# Nanobody variants against a molybdopterin converting factor subunit

Target, the small subunit of molybdopterin converting factor from Chloracidobacterium: MAVTIELSSVYLPLTDNQRAVTVEATTVGEALRKLTEKYTKLSKEIYNGRGLRQPSVSIYVNSRDINTLDDINTRLENGDVVTVVPSVGWKRPYGTI

Starting nanobody (VHH, 120 residues): ELQLVESGGGLVQAGGSLTVSCAASGDVSNIFAMGWSRQAPGKERELVAEIFRDGTIFYADTVKGRFTISRDNAKNTLYLQMNSLKPEDTAMYYCAAAERRRTGTETIHWGQGTQVTVSG

Modelled complex:
Amino acid sequence: MAVTIELSSVYLPLTDNQRAVTVEATTVGEALRKLTEKYTKLSKEIYNGRGLRQPSVSIYVNSRDINTLDDINTRLENGDVVTVVPSVGWKRPYGTI
Amino acid sequence: ELQLVESGGGLVQAGGSLTVSCAASGDVSNIFAMGWSRQAPGKERELVAEIFRDGTIFYADTVKGRFTISRDNAKNTLYLQMNSLKPEDTAMYYCAAAERRRTGTETIHWGQGTQVTVSG
């Protein structure tokens, strides 16, 4: 089961300039864990010190905010796209591409 | 061979409006996101807005509520409608497109930029 994680360009400095990652995952939580295992600097943007998702990050599955679904337990299907962007109202240092 | 060409920049008074455009030509089938960044003299380039293929949109805080990003898929053209412009919006505005091929190869394409100058 392959899903694509697409990232806002604000995260480029934390992902070695990669905007997309393919992972095998059946839930959003599993997809995010594999993403942050690959890019450990991104972990602090996604999780707090207790392993809970940060409010500074918004996550979508096929353009639907996971807050309206089952959050990290939202099930994924083959070919799903998970989109990770900063939440509204958060300022980010920006690295160019 | 994807190419991006920006247009629509110019001089505008503070409080005014301007729309910049980015025409994409070539093979656009593997583009999953497009966006606008800007760079003022002596400053780092900063993301302004981006739109993903599925319609997900992000705006930088400095432009939220004033700028609107949109895409016309029939024309392969990205737009940035800028309202309530301020002198600090003065910058070179660059279009970017993120491409990922089925092989996993990623490429970020940039246009040459279009200058927006806000006086006043």

The site lay mostly on the target's strands, around Glu6, Ala20 to Thr22, Tyr60 and Thr83 to Pro86. It also took in helical Ser9 and Val10 and loop residues such as Ser8, Arg19 and Ser63. Numbering runs sequentially along each chain and follows no antibody scheme. All structures and binding outcomes here were computed, not measured.

## 1. Phe58→Leu

In the starting design, which served as the first lead, CDR2 residue Phe58 rested against target Val10 and Pro86. Changing it to leucine was expected to reduce affinity greatly. No reliable complex emerged, so the lead was unchanged. The smaller, branched side chain may have covered this nonpolar patch less well than a flat ring.

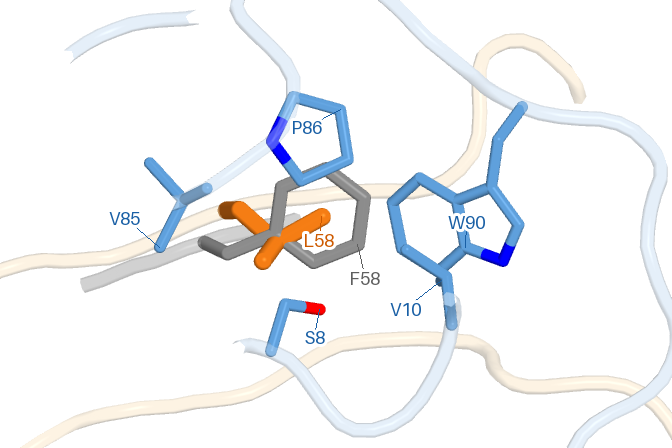
Phe58→Leu, with the old side chain in gray, the new one in orange, and target residues including Val10, Val85 and Pro86 in blue. In every panel, a dashed line is a polar contact in that particular model; only those that persist from model to model count as bonds in the text.

## 2. Thr56→Val

This candidate put valine in place of CDR2 Thr56, which touched target Tyr60 and Thr83. Predicted affinity rose sharply, and it became the current lead. Val56 kept both neighbors and also reached target Ser63. Valine has nearly the shape of threonine, with a methyl replacing the hydroxyl, so the gain probably came from a more hydrophobic surface beside the tyrosine ring.

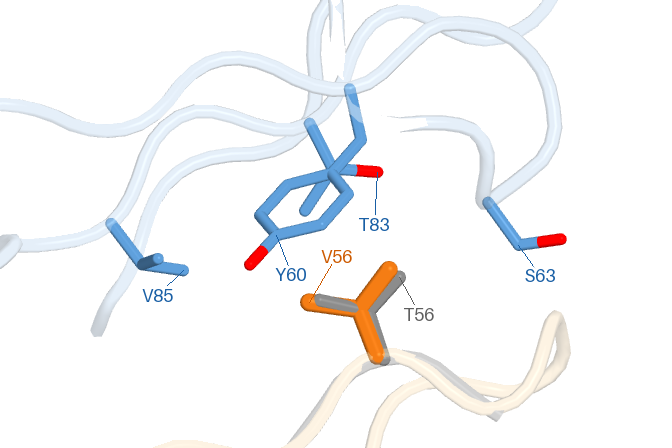
Thr56→Val beside target Tyr60, Ser63, Thr83 and Val85.

## 3. Phe32→Met

Phe32 in CDR1 lay across target Glu6, Arg19 and Ala20. Methionine in its place was strongly disfavored by the calculation, and the binder could not be placed with confidence. Charged residues have nonpolar stems, and a rigid ring plausibly covered those of Glu6 and Arg19 better than a flexible chain could.

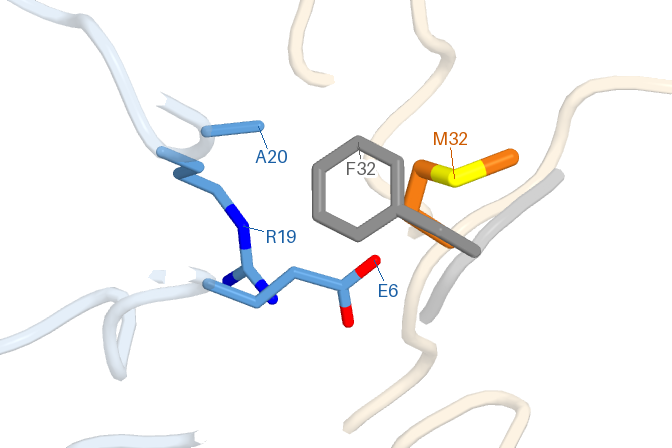
Phe32→Met with target Glu6, Arg19 and Ala20.

## 4. Glu106→Asp

CDR3 Glu106 contacted target Gln18 and Arg19 and hydrogen-bonded to the backbone of Arg19 and Ala20. The aspartate version was expected to be a much weaker binder than the current lead, and it gave no dependable structure. Aspartate keeps the charge but is a methylene shorter, which suggests that reaching the target backbone mattered.

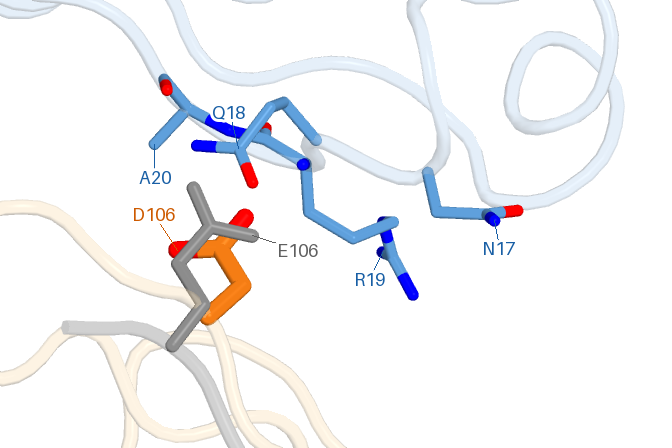
Glu106→Asp laid onto the lead's pose, near target Asn17, Gln18, Arg19 and Ala20.

## 5. Phe52→Val

Valine replaced CDR2 Phe52, whose ring spanned target Glu6, Leu7, Thr83 and Val85. Predicted affinity fell steeply, and the binding orientation became uncertain. Although hydrophobic, valine was probably too short to bridge these two strands.

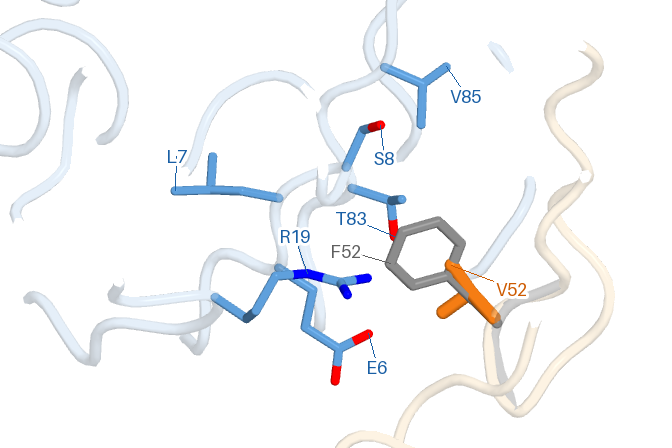
Phe52→Val superimposed on the lead's pose, with target Glu6, Leu7, Thr83 and Val85 among the residues drawn.

## 6. Arg100→Thr

Arg100 in CDR3 sat against target Ala20 and hydrogen-bonded to Thr22. The calculation heavily disfavored its mutation to threonine. Thr100 only grazed Ala20, and binder Glu106 lost its hydrogen bond to that residue's backbone. The short side chain apparently could not reach Thr22, and the surrounding loop may have loosened.

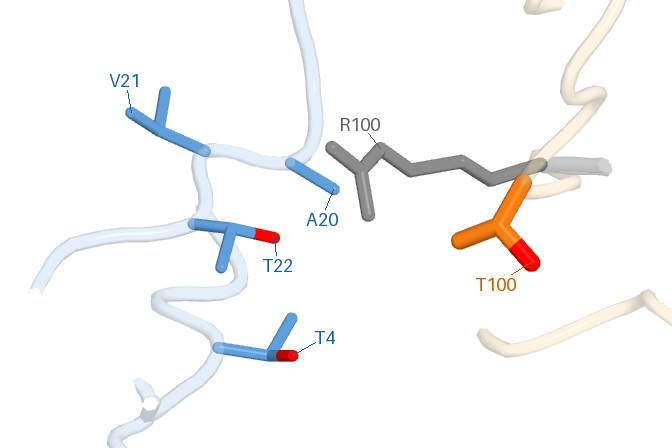
Arg100→Thr near target Thr4, Ala20, Val21 and Thr22.

## 7. Ala33→Tyr

CDR1 Ala33, which made only marginal contact with target Arg19, was changed to tyrosine. The mutation was expected to enhance affinity, and it joined Val56 in the current lead.

Tyr33 leaned on Arg19 and hydrogen-bonded to target Ser9, while binder framework residue Leu47 also came into contact with Ser9. Binder Glu50 lost its salt bridge to Arg19. Filling spare room with a ring and a well-placed hydroxyl seems to have outweighed that loss.

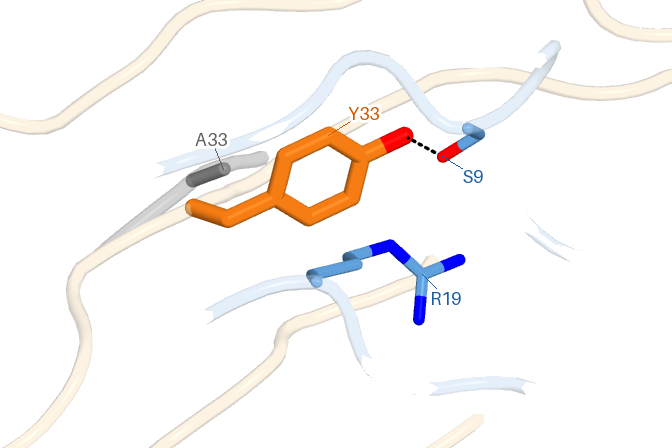
Ala33→Tyr with target Ser9 and Arg19.

## 8. Phe58→Asn

In the current lead, binder Phe58 contacted target Val85 and Pro86. With asparagine there, predicted affinity dropped a long way, and no trustworthy complex was obtained. A small polar amide was likely a poor partner for valine and proline side chains, which offer it no hydrogen bonds.

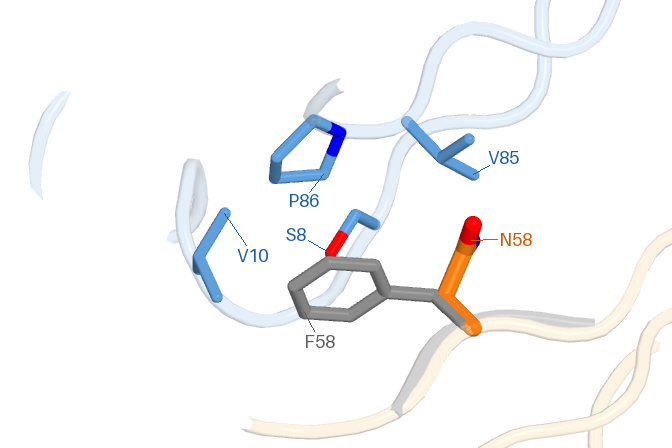
Phe58→Asn placed on the lead's pose, near target Ser8, Val10, Val85 and Pro86.

## 9. Arg100→Thr

This mutation was tried again, now with Tyr33 present and binder Arg100 touching target Ala20 and Val21 and hydrogen-bonding to Thr22. The candidate was expected to be a weaker binder, though the penalty was smaller than before.

Thr100 again scarcely reached Ala20. Elsewhere, binder Phe52 gained contact with target Ser8, and binder Asp54 lost its hydrogen bond to the backbone of target Ser63. Tyr33 may have cushioned the loss of arginine without making up for it.

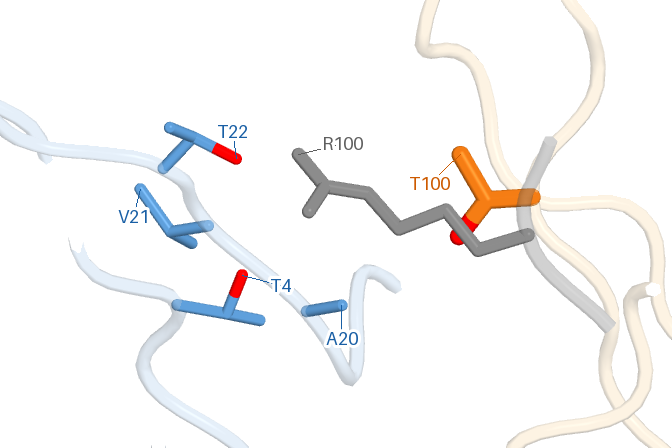
Arg100→Thr in candidate 9, with target Thr4, Ala20, Val21 and Thr22.

## 10. Phe32→Gln

Glutamine was substituted for binder Phe32, which still covered target Glu6, Arg19 and Ala20. This was expected to reduce affinity severely, and the model settled on no convincing arrangement. Both a polar and a nonpolar flexible chain had now fared poorly here, pointing to a need for the ring itself.

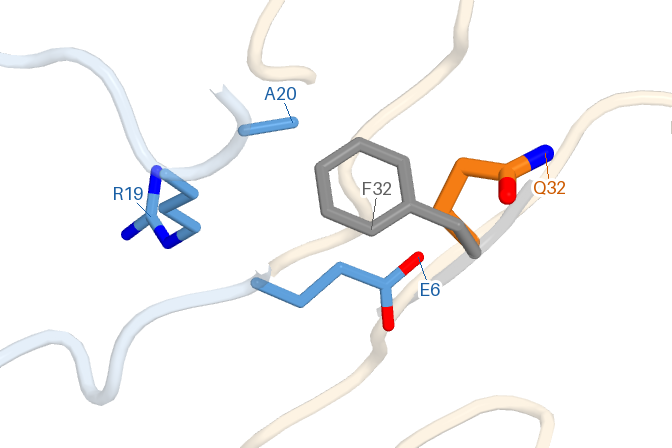
Phe32→Gln overlaid on the lead's pose beside target Glu6, Arg19 and Ala20.

## 11. Tyr33→Lys

Binder Tyr33, hydrogen-bonded to target Ser9 and lying against Arg19, was changed to lysine. The candidate was strongly disfavored by the calculation, and its contacts could not be read reliably. Lysine removed the ring and would have put a positive charge beside Arg19, either of which could have hurt.

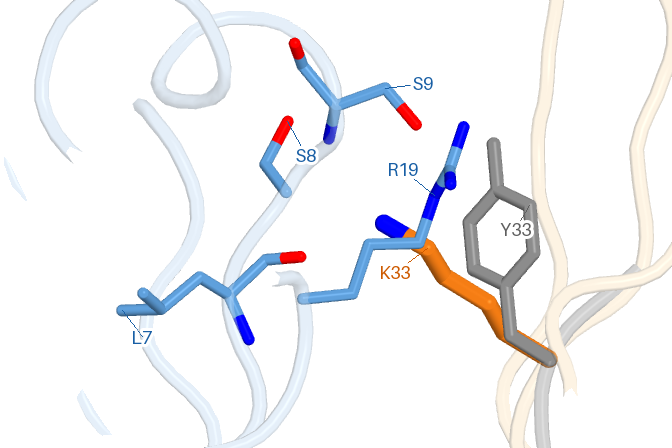
Tyr33→Lys laid onto the lead's pose, with target Leu7, Ser8, Ser9 and Arg19.

## 12. Glu50→Asn

CDR2 Glu50 nestled against target Ser8 and hydrogen-bonded to Ser8, Ser9 and the Ser9 backbone. Predicted affinity fell sharply with asparagine in its place, leaving no well-defined complex. The shorter, neutral amide probably could not reproduce the carboxylate's hydrogen bonds, though length and charge were not tested separately.

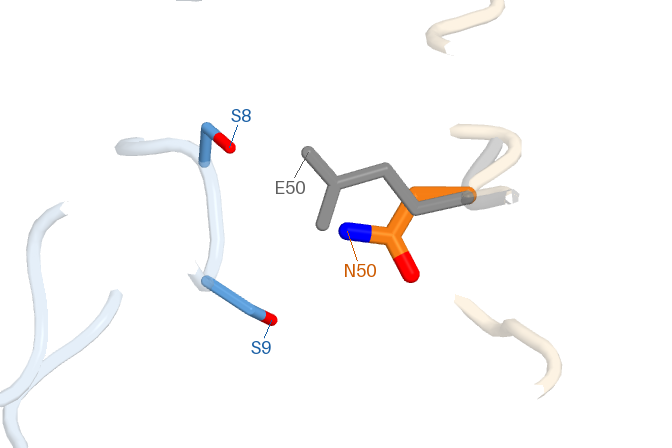
Glu50→Asn mapped onto the lead's pose next to target Ser8 and Ser9.

## 13. Phe58→Tyr

This mutation added a hydroxyl to binder Phe58, the ring over target Val85 and Pro86. Predicted affinity was essentially unchanged, and the current lead kept phenylalanine. Tyr58 touched Val85 and Pro86 as well as target Val10. Retaining the ring appeared sufficient, with no evident benefit from the hydroxyl.

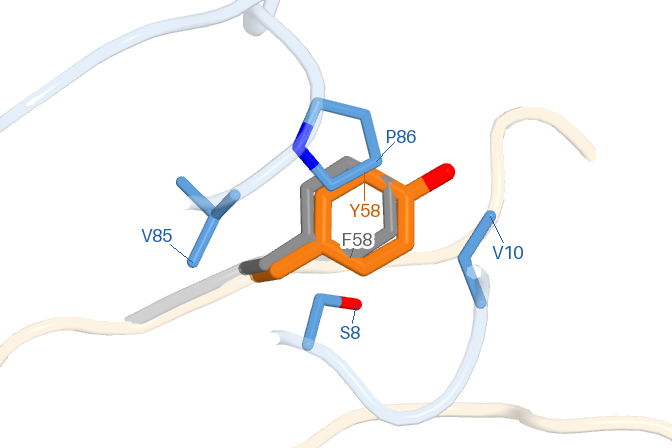
Phe58→Tyr with target Ser8, Val10, Val85 and Pro86.

## 14. Phe58→Trp

Next, tryptophan replaced the same phenylalanine over target Val85 and Pro86. The candidate was expected to bind about as well as the current lead and was not carried forward. Trp58 contacted target Val10 and Pro86, while binder Glu50 lost a hydrogen bond to target Ser9. Taken with the leucine, asparagine and tyrosine results, this suggested that an aromatic face mattered more than its exact size.

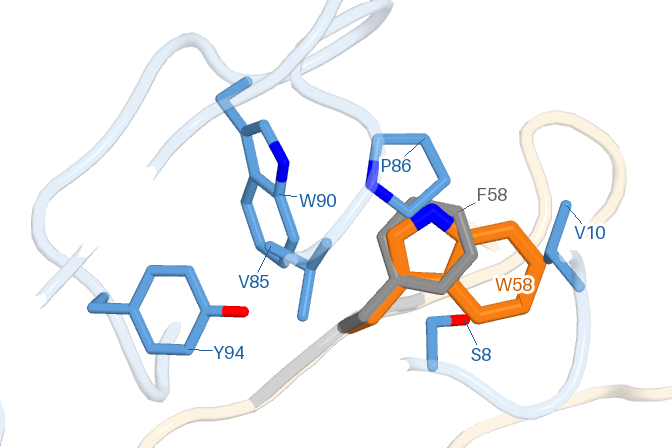
Phe58→Trp among target residues including Val10, Pro86, Trp90 and Tyr94.

## 15. Arg100→Phe

Phenylalanine took the place of binder Arg100, which ran along target Ala20 and Val21 and hydrogen-bonded to Thr22. The result was expected to be a far weaker binder.

Phe100 kept only the Ala20 contact. As in candidate 9, binder Phe52 picked up target Ser8 and binder Asp54 lost its backbone hydrogen bond to target Ser63. Bulk alone apparently could not replace arginine's long chain and polar tip.

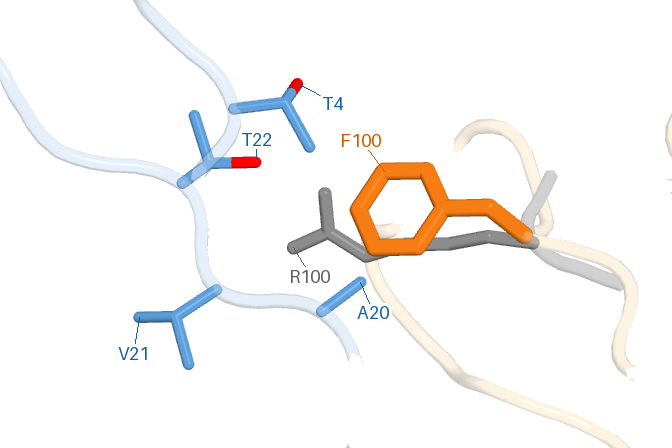
Arg100→Phe beside target Thr4, Ala20, Val21 and Thr22.

## 16. Asp54→Thr

CDR2 Asp54 touched target Ser63 and hydrogen-bonded to its backbone and to target Thr83. Threonine here was strongly favored by the calculation, and the mutation joined Tyr33 and Val56 in the current lead.

Thr54 settled against target Asn62 and Val81 without the old hydrogen bonds, and binder Val56 lost contact with Ser63. The contacts alone did not explain so large a gain. One possibility is that partly burying a carboxylate cost more than its hydrogen bonds repaid, whereas neutral threonine could offer Val81 a methyl group.

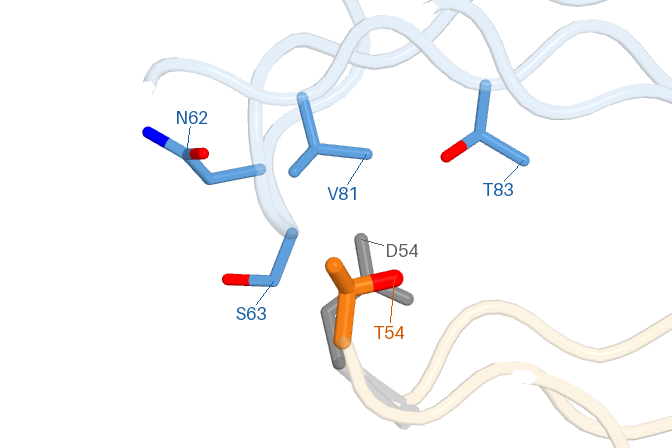
Asp54→Thr with target Asn62, Ser63, Val81 and Thr83.

## 17. Ile108→Val

Ile108 in CDR3, which just brushed target Arg19, was shortened to valine. Predicted affinity stayed about level, so the current lead retained isoleucine. Val108 made the same glancing contact, suggesting that the missing carbon had contributed little.

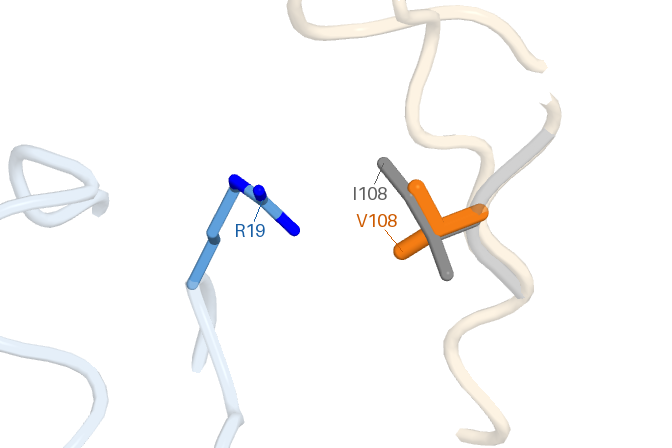
Ile108→Val near target Arg19.

## 18. Val56→His

Binder Val56 now sat among target Tyr60, Thr83 and Val85. Mutating it to histidine was expected to reduce affinity greatly, and valine stayed. No credible bound structure was produced. The larger, more polar imidazole probably fitted poorly in a spot that had preferred valine even to threonine.

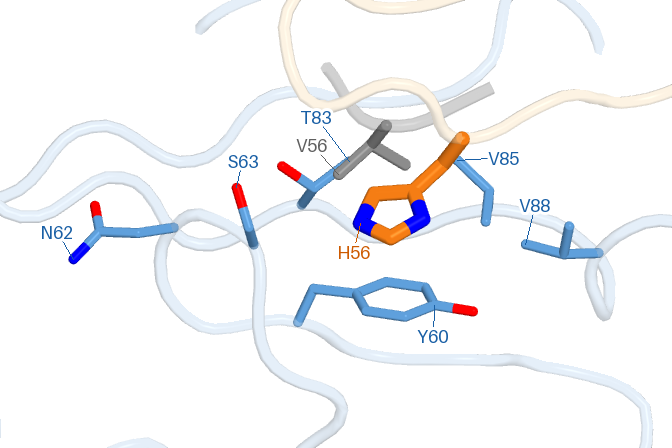
Val56→His with target residues including Tyr60, Ser63, Thr83 and Val85.

## What the predictions favor

Candidate 16 was the best design overall, combining Ala33→Tyr, Asp54→Thr and Thr56→Val. It was expected to be a much stronger binder than the starting design, and its interface was modelled with confidence.

Final sequence: ELQLVESGGGLVQAGGSLTVSCAASGDVSNIFYMGWSRQAPGKERELVAEIFRTGVIFYADTVKGRFTISRDNAKNTLYLQMNSLKPEDTAMYYCAAAERRRTGTETIHWGQGTQVTVSG

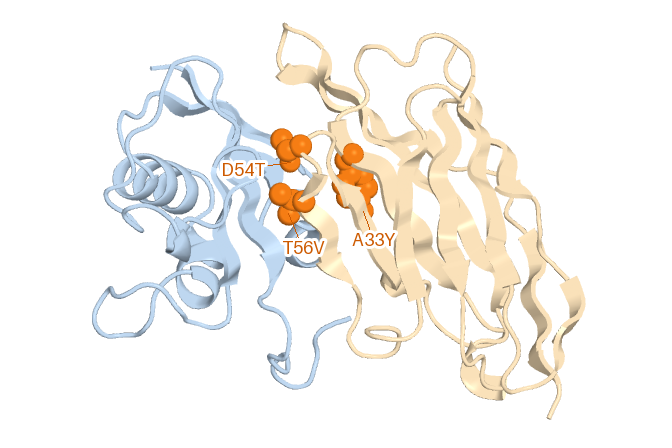
The final complex, with the target in pale blue, the binder in pale orange and the side chains that differ from the start as orange spheres.

Against this target, the predictions favored a binder that laid aromatic rings across the site: Phe32 over target Glu6, Arg19 and Ala20, Tyr33 between target Ser9 and Arg19, and Phe52 on target Glu6, Leu7 and Thr83. At binder position 58, facing target Val10, Val85 and Pro86, phenylalanine, tyrosine and tryptophan served about equally. Near target Tyr60 and Val81, the preference was for compact, uncharged side chains, namely binder Val56 and Thr54.

The favored polar anchors were long: binder Glu50 reaching target Ser8 and Ser9, Arg100 reaching target Thr22, and Glu106 reaching the target backbone at Arg19 and Ala20. Binder position 108 accepted either isoleucine or valine. The calculations argued against shortening the anchors or swapping Arg100 for phenylalanine, against trading the rings for small or flexible side chains, and against lysine at 33, aspartate at 54 or a bulky polar residue at 56.